Side-chain swaps in a nanobody against an Enterococcus DUF6171 family protein

The surface that the nanobody covered on this Enterococcus DUF6171 family protein comprised one face of a helix, the loop after it and the beginning of the next helix. Acidic and polar side chains lay there beside exposed methionine, leucine and isoleucine.

Target sequence: MGCVRCEQQQAAQAVDVEQLIMEQLALEPMIVSAEIRQQRMNCCESCSMRVNDTCTGCGCYYKFRASLPSKRCPIGNW

Starting nanobody: QVQLVESGGGSVQAGGSLRLSCVASGDTSGIRLMGWFRQAPGKEREGVAALFPKIGLTYYADSVKGRFTVSLDNAKNTVYLQMNSLKPEDTALYYCAAVKKGDSRGDLFSLFTYWGQGTQVTVSA

Modelled complex:
């Protein structure tokens, strides 16, 4: 798993993913533009590696990872 | 240093709609989140909705999902709460709240440190 925070959240607290993502993003020093985020999310939402809210390539909530400027898709889609 | 002023409260019959407004002023740079809370008499204040303005991300309490919508008018520094299909249990004093970048730790609705004075919403059966 490439994202320790997402692993901990998935194992213990899968009930309210939207709340968890917003909490975690509020703590991040930098967030991509809305346009970049939407482009990344569009790729993930049609991706065969997505299972519900997670990417099996990185083990992260894709809506969280896609928001981070330092991150990239683990299989190169963005 | 951030001032939040709510408006739009009032009385409405069950099934009706209201739209609350919250105007932010003062040093609004660095606002990371905006949110709406409510407190009914004799109950703890509870989070209703949150908005991450930069990316348009929203979150709603289960009790209001599908009925309430939060939105932003950047040009006016105004966040709205559209409340549809109102129920008597939505009766409460509604507060606007905000979080600035760099100040926050904890659960989503525990992050908020700036507060308006509240606007009353009353829903009669």
């Amino acid at each position: 798993m490439g994202c320790v925070r997402c692993e901990q959240q998935q194992a213990a607290q899968a009930v309210d993913v939207e709340q968890l993502i917003m909490e975690q993003l509020a703590l991040e020093p930098m967030i991509v533009s809305a346009e970049i985020r939407q482009q990344r999310m569009n790729c993930c939402e049609s991706c065969s590696m997505r299972v519900n809210d997670t990417c099996t390539g990185c083990g992260c909530y894709y809506k969280f990872r896609a928001s981070l400027p330092s991150k990239r898709c683990p299989i190169g889609n963005w | 240093q951030v001032q939040l002023v709510e408006s739009g409260g009032g009385s409405v019959q069950a099934g009706g709609s209201l739209r609350l407004s919250c105007v932010a002023s003062g040093d609004t740079s660095g606002i990371r989140l905006m949110g709406w809370f409510r407190q009914a008499p004799g109950k703890e204040r509870e989070g209703v909705a949150a908005l991450f303005p930069k990316i348009g991300l929203t979150y709603y309490a289960d009790s209001v999902k599908g009925r309430f919508t939060v939105s932003l008018d950047n040009a006016k520094n105004t966040v709205y709460l559209q409340m549809n299909s109102l129920k008597p249990e939505d009766t409460a004093l509604y507060y606007c709240a905000a979080v600035k970048k760099g100040d926050s730790r904890g659960d989503l609705f525990s992050l908020f440190t700036y507060w308006g004075q509240g606007t009353q919403v009353t829903v009669s059966a």

Residues are numbered sequentially along each chain, without an antibody numbering scheme. All structures came from a model, and all effects on binding were predicted by scoring those modelled interfaces, so nothing was measured. Each variant carried swaps in the nanobody and was compared with the incumbent, the best design up to that point.

(1) L57V+L108F was far inferior to the starting design by the score. In CDR2, L57 had rested on target M22, while L108 in CDR3 had lain against target Q19, M22 and E23. Shortening one leucine and enlarging the other may have spoiled their fit around the methionine, but the variant had no reliable pose to confirm this.

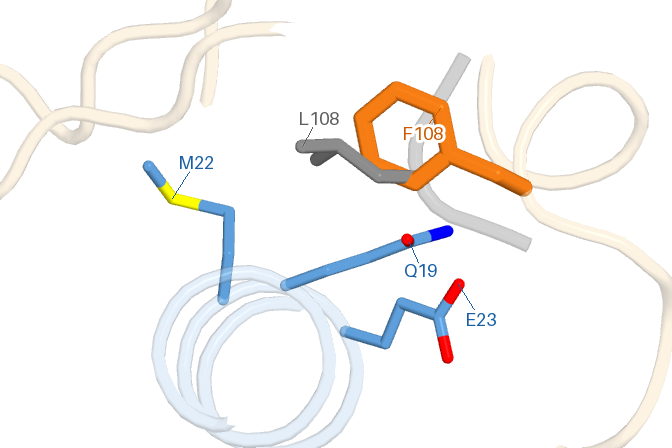
L108F beside target Q19, M22 and E23, with the old side chain gray, the new one orange and target residues blue. The close-ups each come from a single predicted structure, whose polar contacts are dashed; the discussion ignores those that don't recur across predictions.

(2) R32K+A50L also scored as far inferior. R32 in CDR1 had hydrogen-bonded to the target backbone at L25, A26 and E28. Lysine keeps the charge but lacks the broad guanidinium group suited to bridging several carbonyls. Leucine also added bulk where A50 had only grazed target M22, and no confident placement emerged.

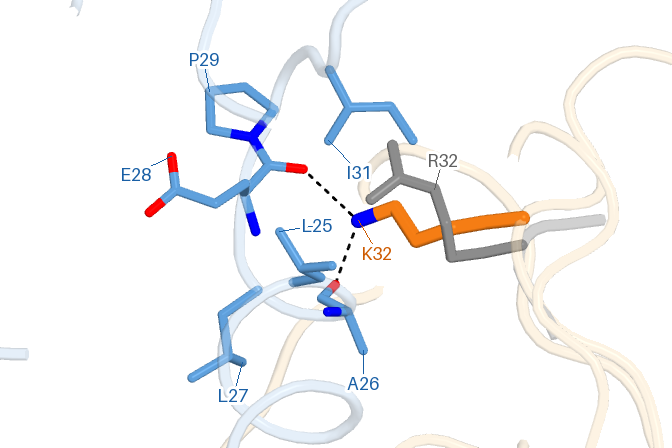
R32K with target L25, A26, L27, E28, P29 and I31.

(3) With F52P+Y59D, the design was far inferior by the score. Both CDR2 rings had served the interface: F52 covered target L25 and I31, and Y59 hydrogen-bonded to target D16 and Q19 while also packing against E18 and M22. The new pose was uncertain, but aspartate would face acidic neighbours, and proline could distort the loop.

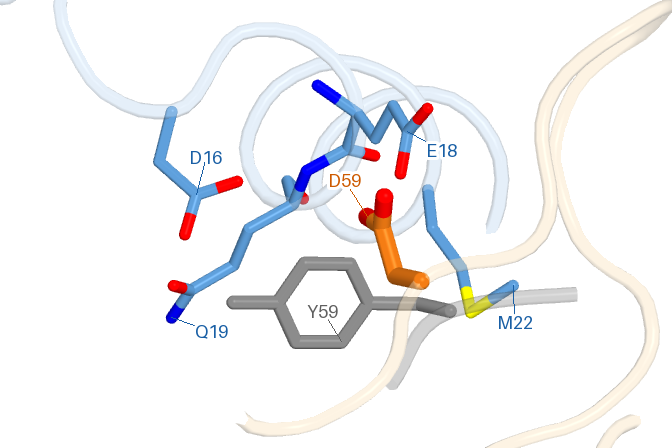
Y59D, laid onto the earlier design's pose, near target D16, E18, Q19 and M22.

(4) R32A+L108F proved far inferior, with no dependable binding geometry. Alanine cannot make the arginine's hydrogen bonds to the target backbone, and phenylalanine may fit poorly between target Q19, M22 and E23. Either could explain the loss.

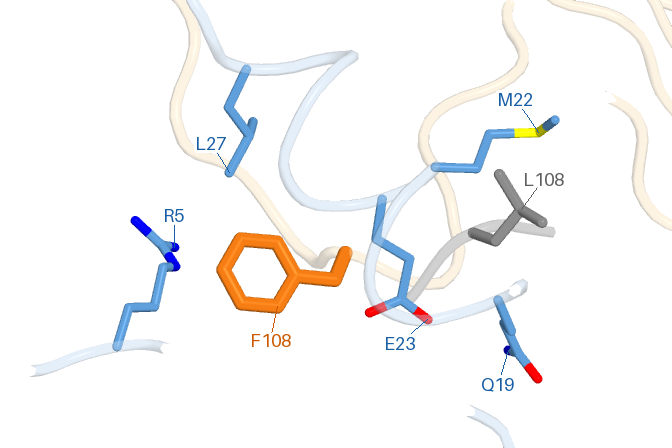
L108F, superimposed on the earlier pose, with target R5, Q19, M22, E23 and L27.

(5) The score placed R32A+K54E far below the incumbent. K54 in CDR2 had touched target I31 and hydrogen-bonded to its backbone. The pair thus removed two positively charged hydrogen-bond donors facing an acidic target, a plausible reason why the model could not settle on a pose.

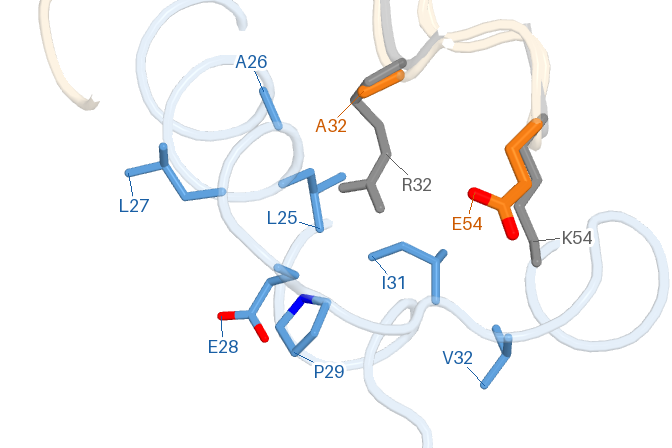
R32A and K54E near target L25 to I31 and V32.

(6) A50F+I55Y was inferior by the score. I55 in CDR2 had packed against target I31 and R37, and A50 had sat at the margin of target M22. Two aromatic rings may have crowded these sites, although the resulting complex was too uncertain to show it.

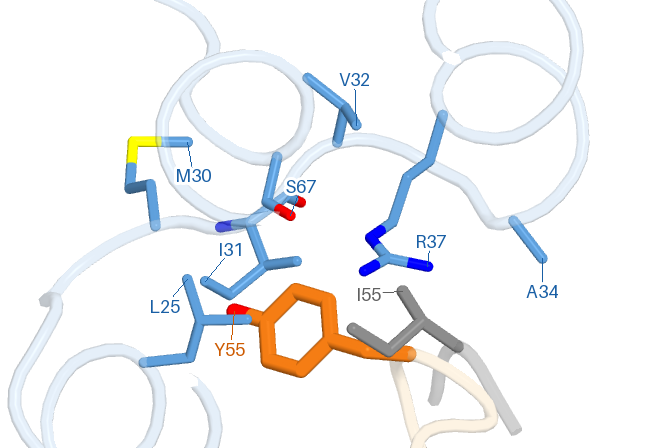
I55Y, laid onto the earlier pose, among target residues including I31, A34 and R37.

(7) G106L+L108F came out far inferior and could not be placed with confidence. G106 had only brushed target E23, which also accepted a hydrogen bond from the backbone of the nanobody's L108. Losing a flexible glycine while adding bulk at both positions may have disturbed this part of CDR3.

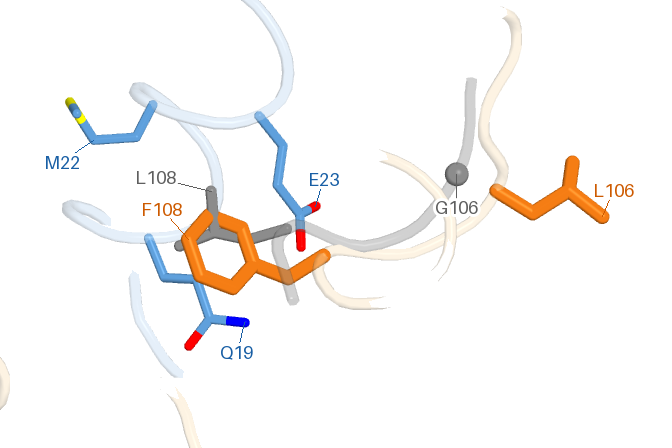
L108F and G106L beside target Q19, M22 and E23.

(8) For L33F+D107N, the score was inferior to the incumbent's. Asparagine removed a negative charge near target E23, which in principle should ease repulsion. However, L33 in CDR1 had nestled against target M22 and A26, where a ring may have been too large. Without a trustworthy pose, the two effects remained unresolved.

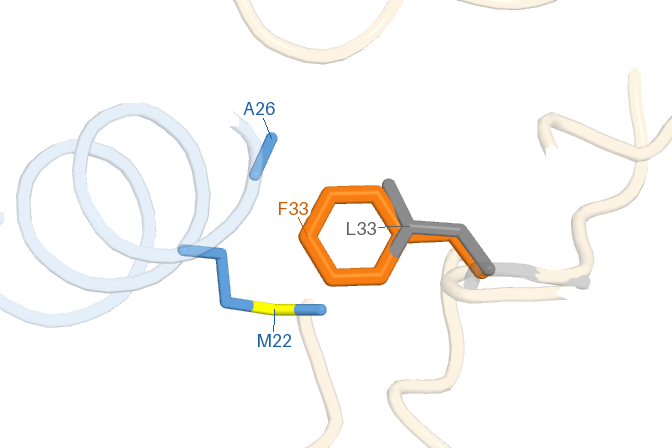
L33F next to target M22 and A26.

(9) L33V+L108F likewise scored as inferior, with its placement unclear. Both leucines had touched target M22, and valine may have fallen short of it. Every variant carrying L108F had now lost ground, which cast suspicion on that swap, although it never appeared alone.

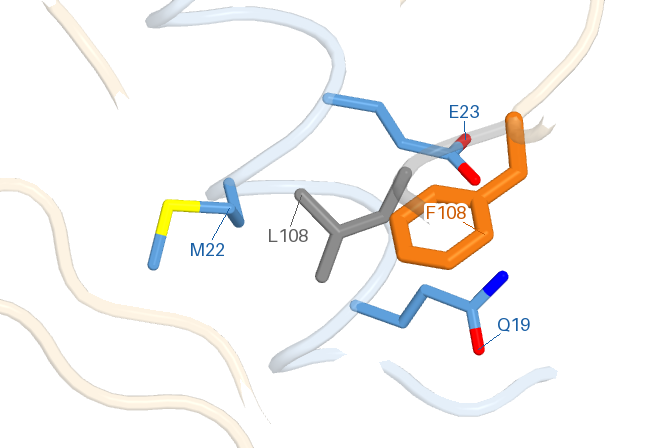
L108F against target Q19, M22 and E23.

(10) Y59N+L111V was far inferior by the score and yielded no convincing pose. L111 in CDR3 had scarcely reached target A26, so the tyrosine was the likelier cause. Asparagine can form hydrogen bonds, but probably lacked the reach and flat surface to span target D16, E18, Q19 and M22.

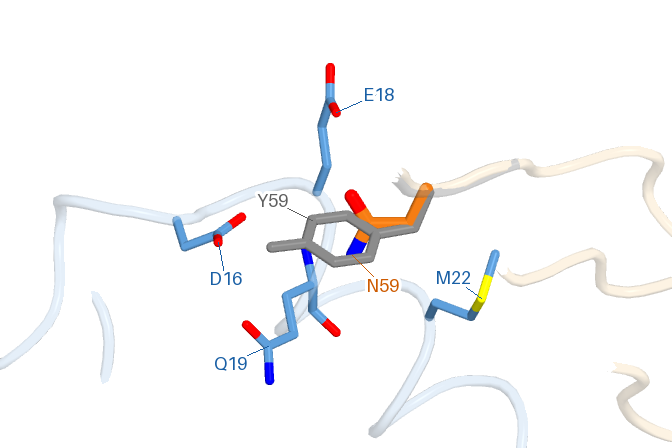
Y59N, overlaid on the earlier pose, with target D16, E18, Q19 and M22.

(11) K54F+Y59Q also fell far short of the incumbent's score. Phenylalanine could not reproduce the lysine's hydrogen bond to target I31. Glutamine, though longer than asparagine, still offered no ring to lay over target M22. The model left the new contacts undetermined.

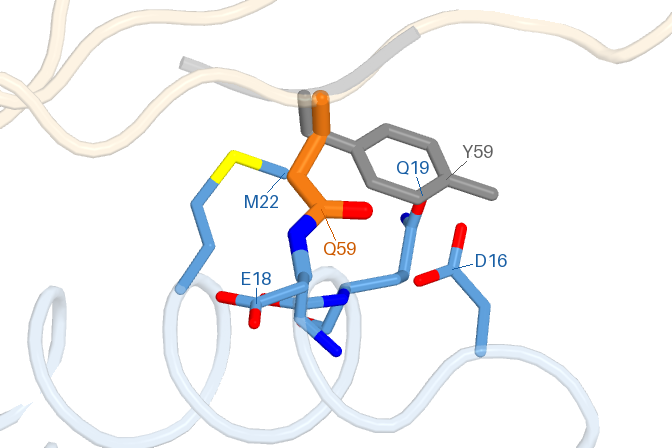
Y59Q near target D16, E18, Q19 and M22.

(12) By the score, S104V+L108P was far inferior. S104 in CDR3 had made only glancing contact with target L27. No firm pose resulted, but proline has no backbone NH and so could not donate the hydrogen bond that L108 had made to target E23.

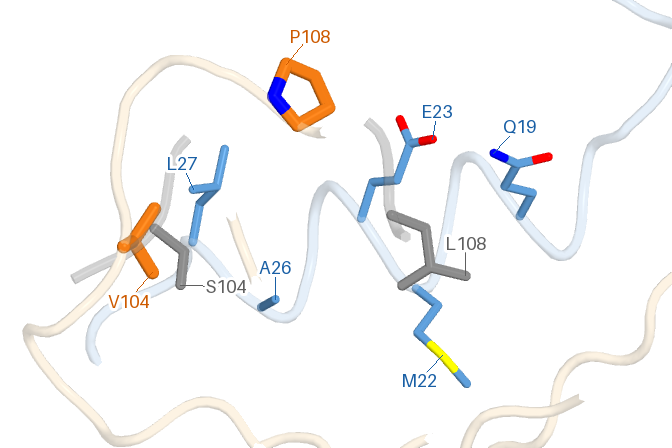
L108P and S104V, laid onto the earlier pose, with target Q19, M22, E23, A26 and L27.

(13) L51W+L57Y ranked as far inferior, again without a credible pose. L51 had no stable contact with the target, so any harm from tryptophan may have arisen within the nanobody. Tyrosine, like valine earlier, may have matched target M22 less well than L57 had.

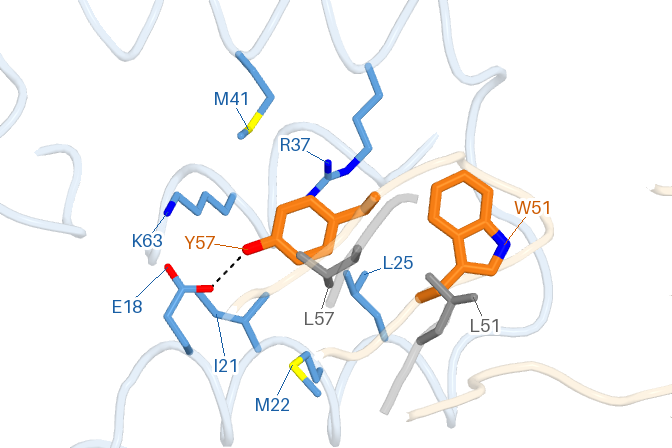
L57Y and L51W with target residues including E18, I21, M22 and L25.

(14) K54E+D107P was superior by the score and became the incumbent. E54 lost the lysine's hydrogen bond and only skimmed target I31 and A34. P107 lightly touched target E23, removing the aspartate's like charge and perhaps stiffening CDR3. Relief of repulsion was a plausible source of the gain, provided that L33F had masked it in variant 8, but neither swap was isolated. Since K54E was tolerated here, R32A became the likelier cause of the loss in variant 5.

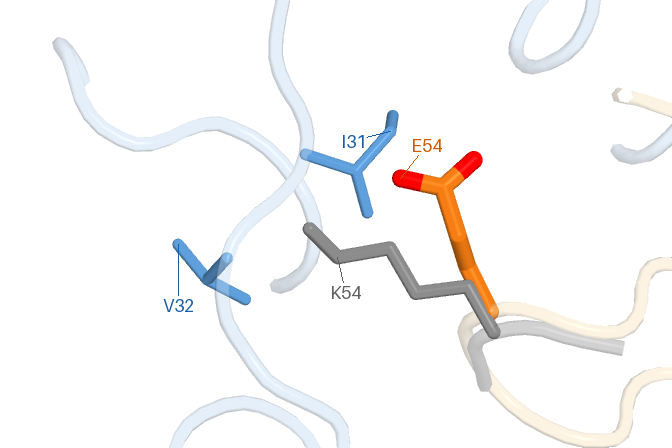
K54E beside target I31 and V32.

(15) L33Y+Y59S, made on the new incumbent, was far inferior by the score. Serine was presumably too short to replace the tyrosine's hydrogen bonds and packing, while a ring at nanobody position 33 may again have crowded target M22 and A26. The complex could not be modelled reliably.

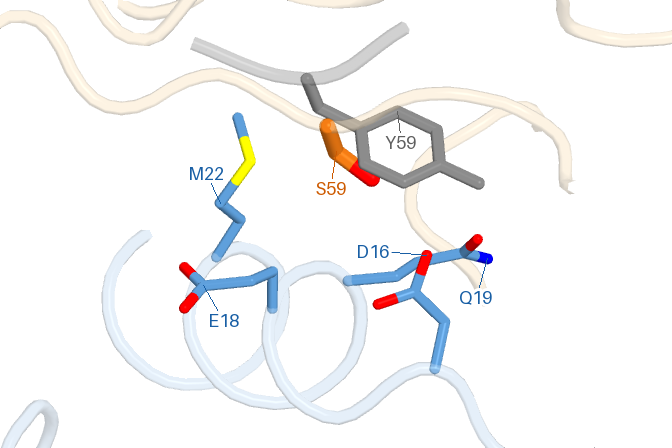
Y59S with target D16, E18, Q19 and M22.

(16) F52I+I55L scored as superior and replaced the incumbent, retaining K54E+D107P. F52 had by then covered target M22, L25, A26 and I31, whereas I52 kept only M22 and L25. I55 had rested on target R37 alone, and L55 reached I31 as well. The nanobody's R32 and E54 also settled against target I31, and its G102 gained a backbone-to-backbone hydrogen bond with target A26. In exchange, R32 lost its bond to A26 and the nanobody's L33 left M22. The smaller residue at 52 may have allowed this repacking, but the credit belonged to the pair.

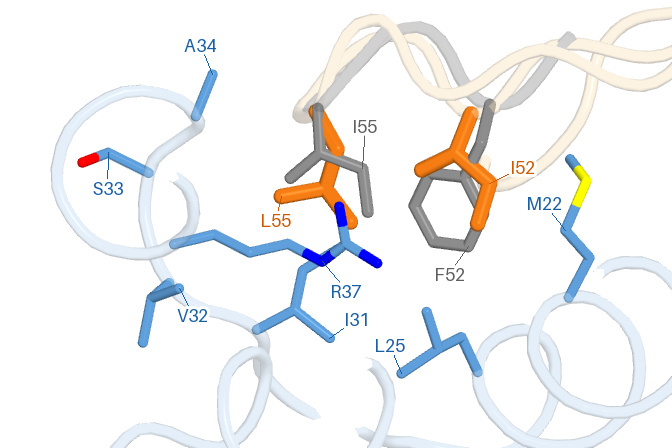
I55L and F52I with target M22, L25, I31, V32, S33, A34 and R37.

The best design overall therefore carried F52I+K54E+I55L+D107P. It was far superior to the start by the score, although its predicted interface was only moderately confident.

Final nanobody: QVQLVESGGGSVQAGGSLRLSCVASGDTSGIRLMGWFRQAPGKEREGVAALIPELGLTYYADSVKGRFTVSLDNAKNTVYLQMNSLKPEDTALYYCAAVKKGDSRGPLFSLFTYWGQGTQVTVSA

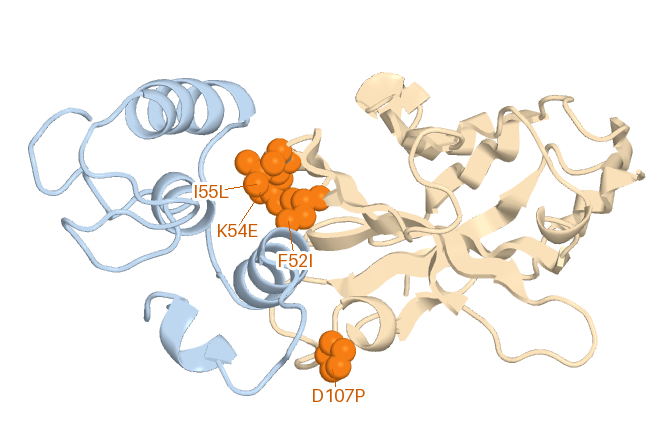
The whole final complex, with the target pale blue, the binder pale orange and side chains that differ from the start as orange spheres.

Because all swaps came in pairs, the preferences at single positions remained inferences. The predictions favored medium-sized aliphatic side chains over the target's hydrophobic strip: the nanobody's I52, L57 and L108 around target M22, with I52 also on L25, and L55 against target I31 and R37. They favored tyrosine at nanobody position 59, combining a ring for packing with hydrogen bonds to target D16 and Q19, and arginine at 32 to engage the target backbone at L25 and E28. In CDR3, K101 and G102 bonded to the backbone of target P29 and A26, and R105 lay against target L27, though none was varied.

Near target E23, the predictions favored an uncharged residue at nanobody position 107 and an intact backbone NH at 108. They weighed against smaller polar replacements for Y59, the loss of R32, added bulk at 50, and aromatic rings in place of the aliphatic residues at 33, 55, 57 and 108.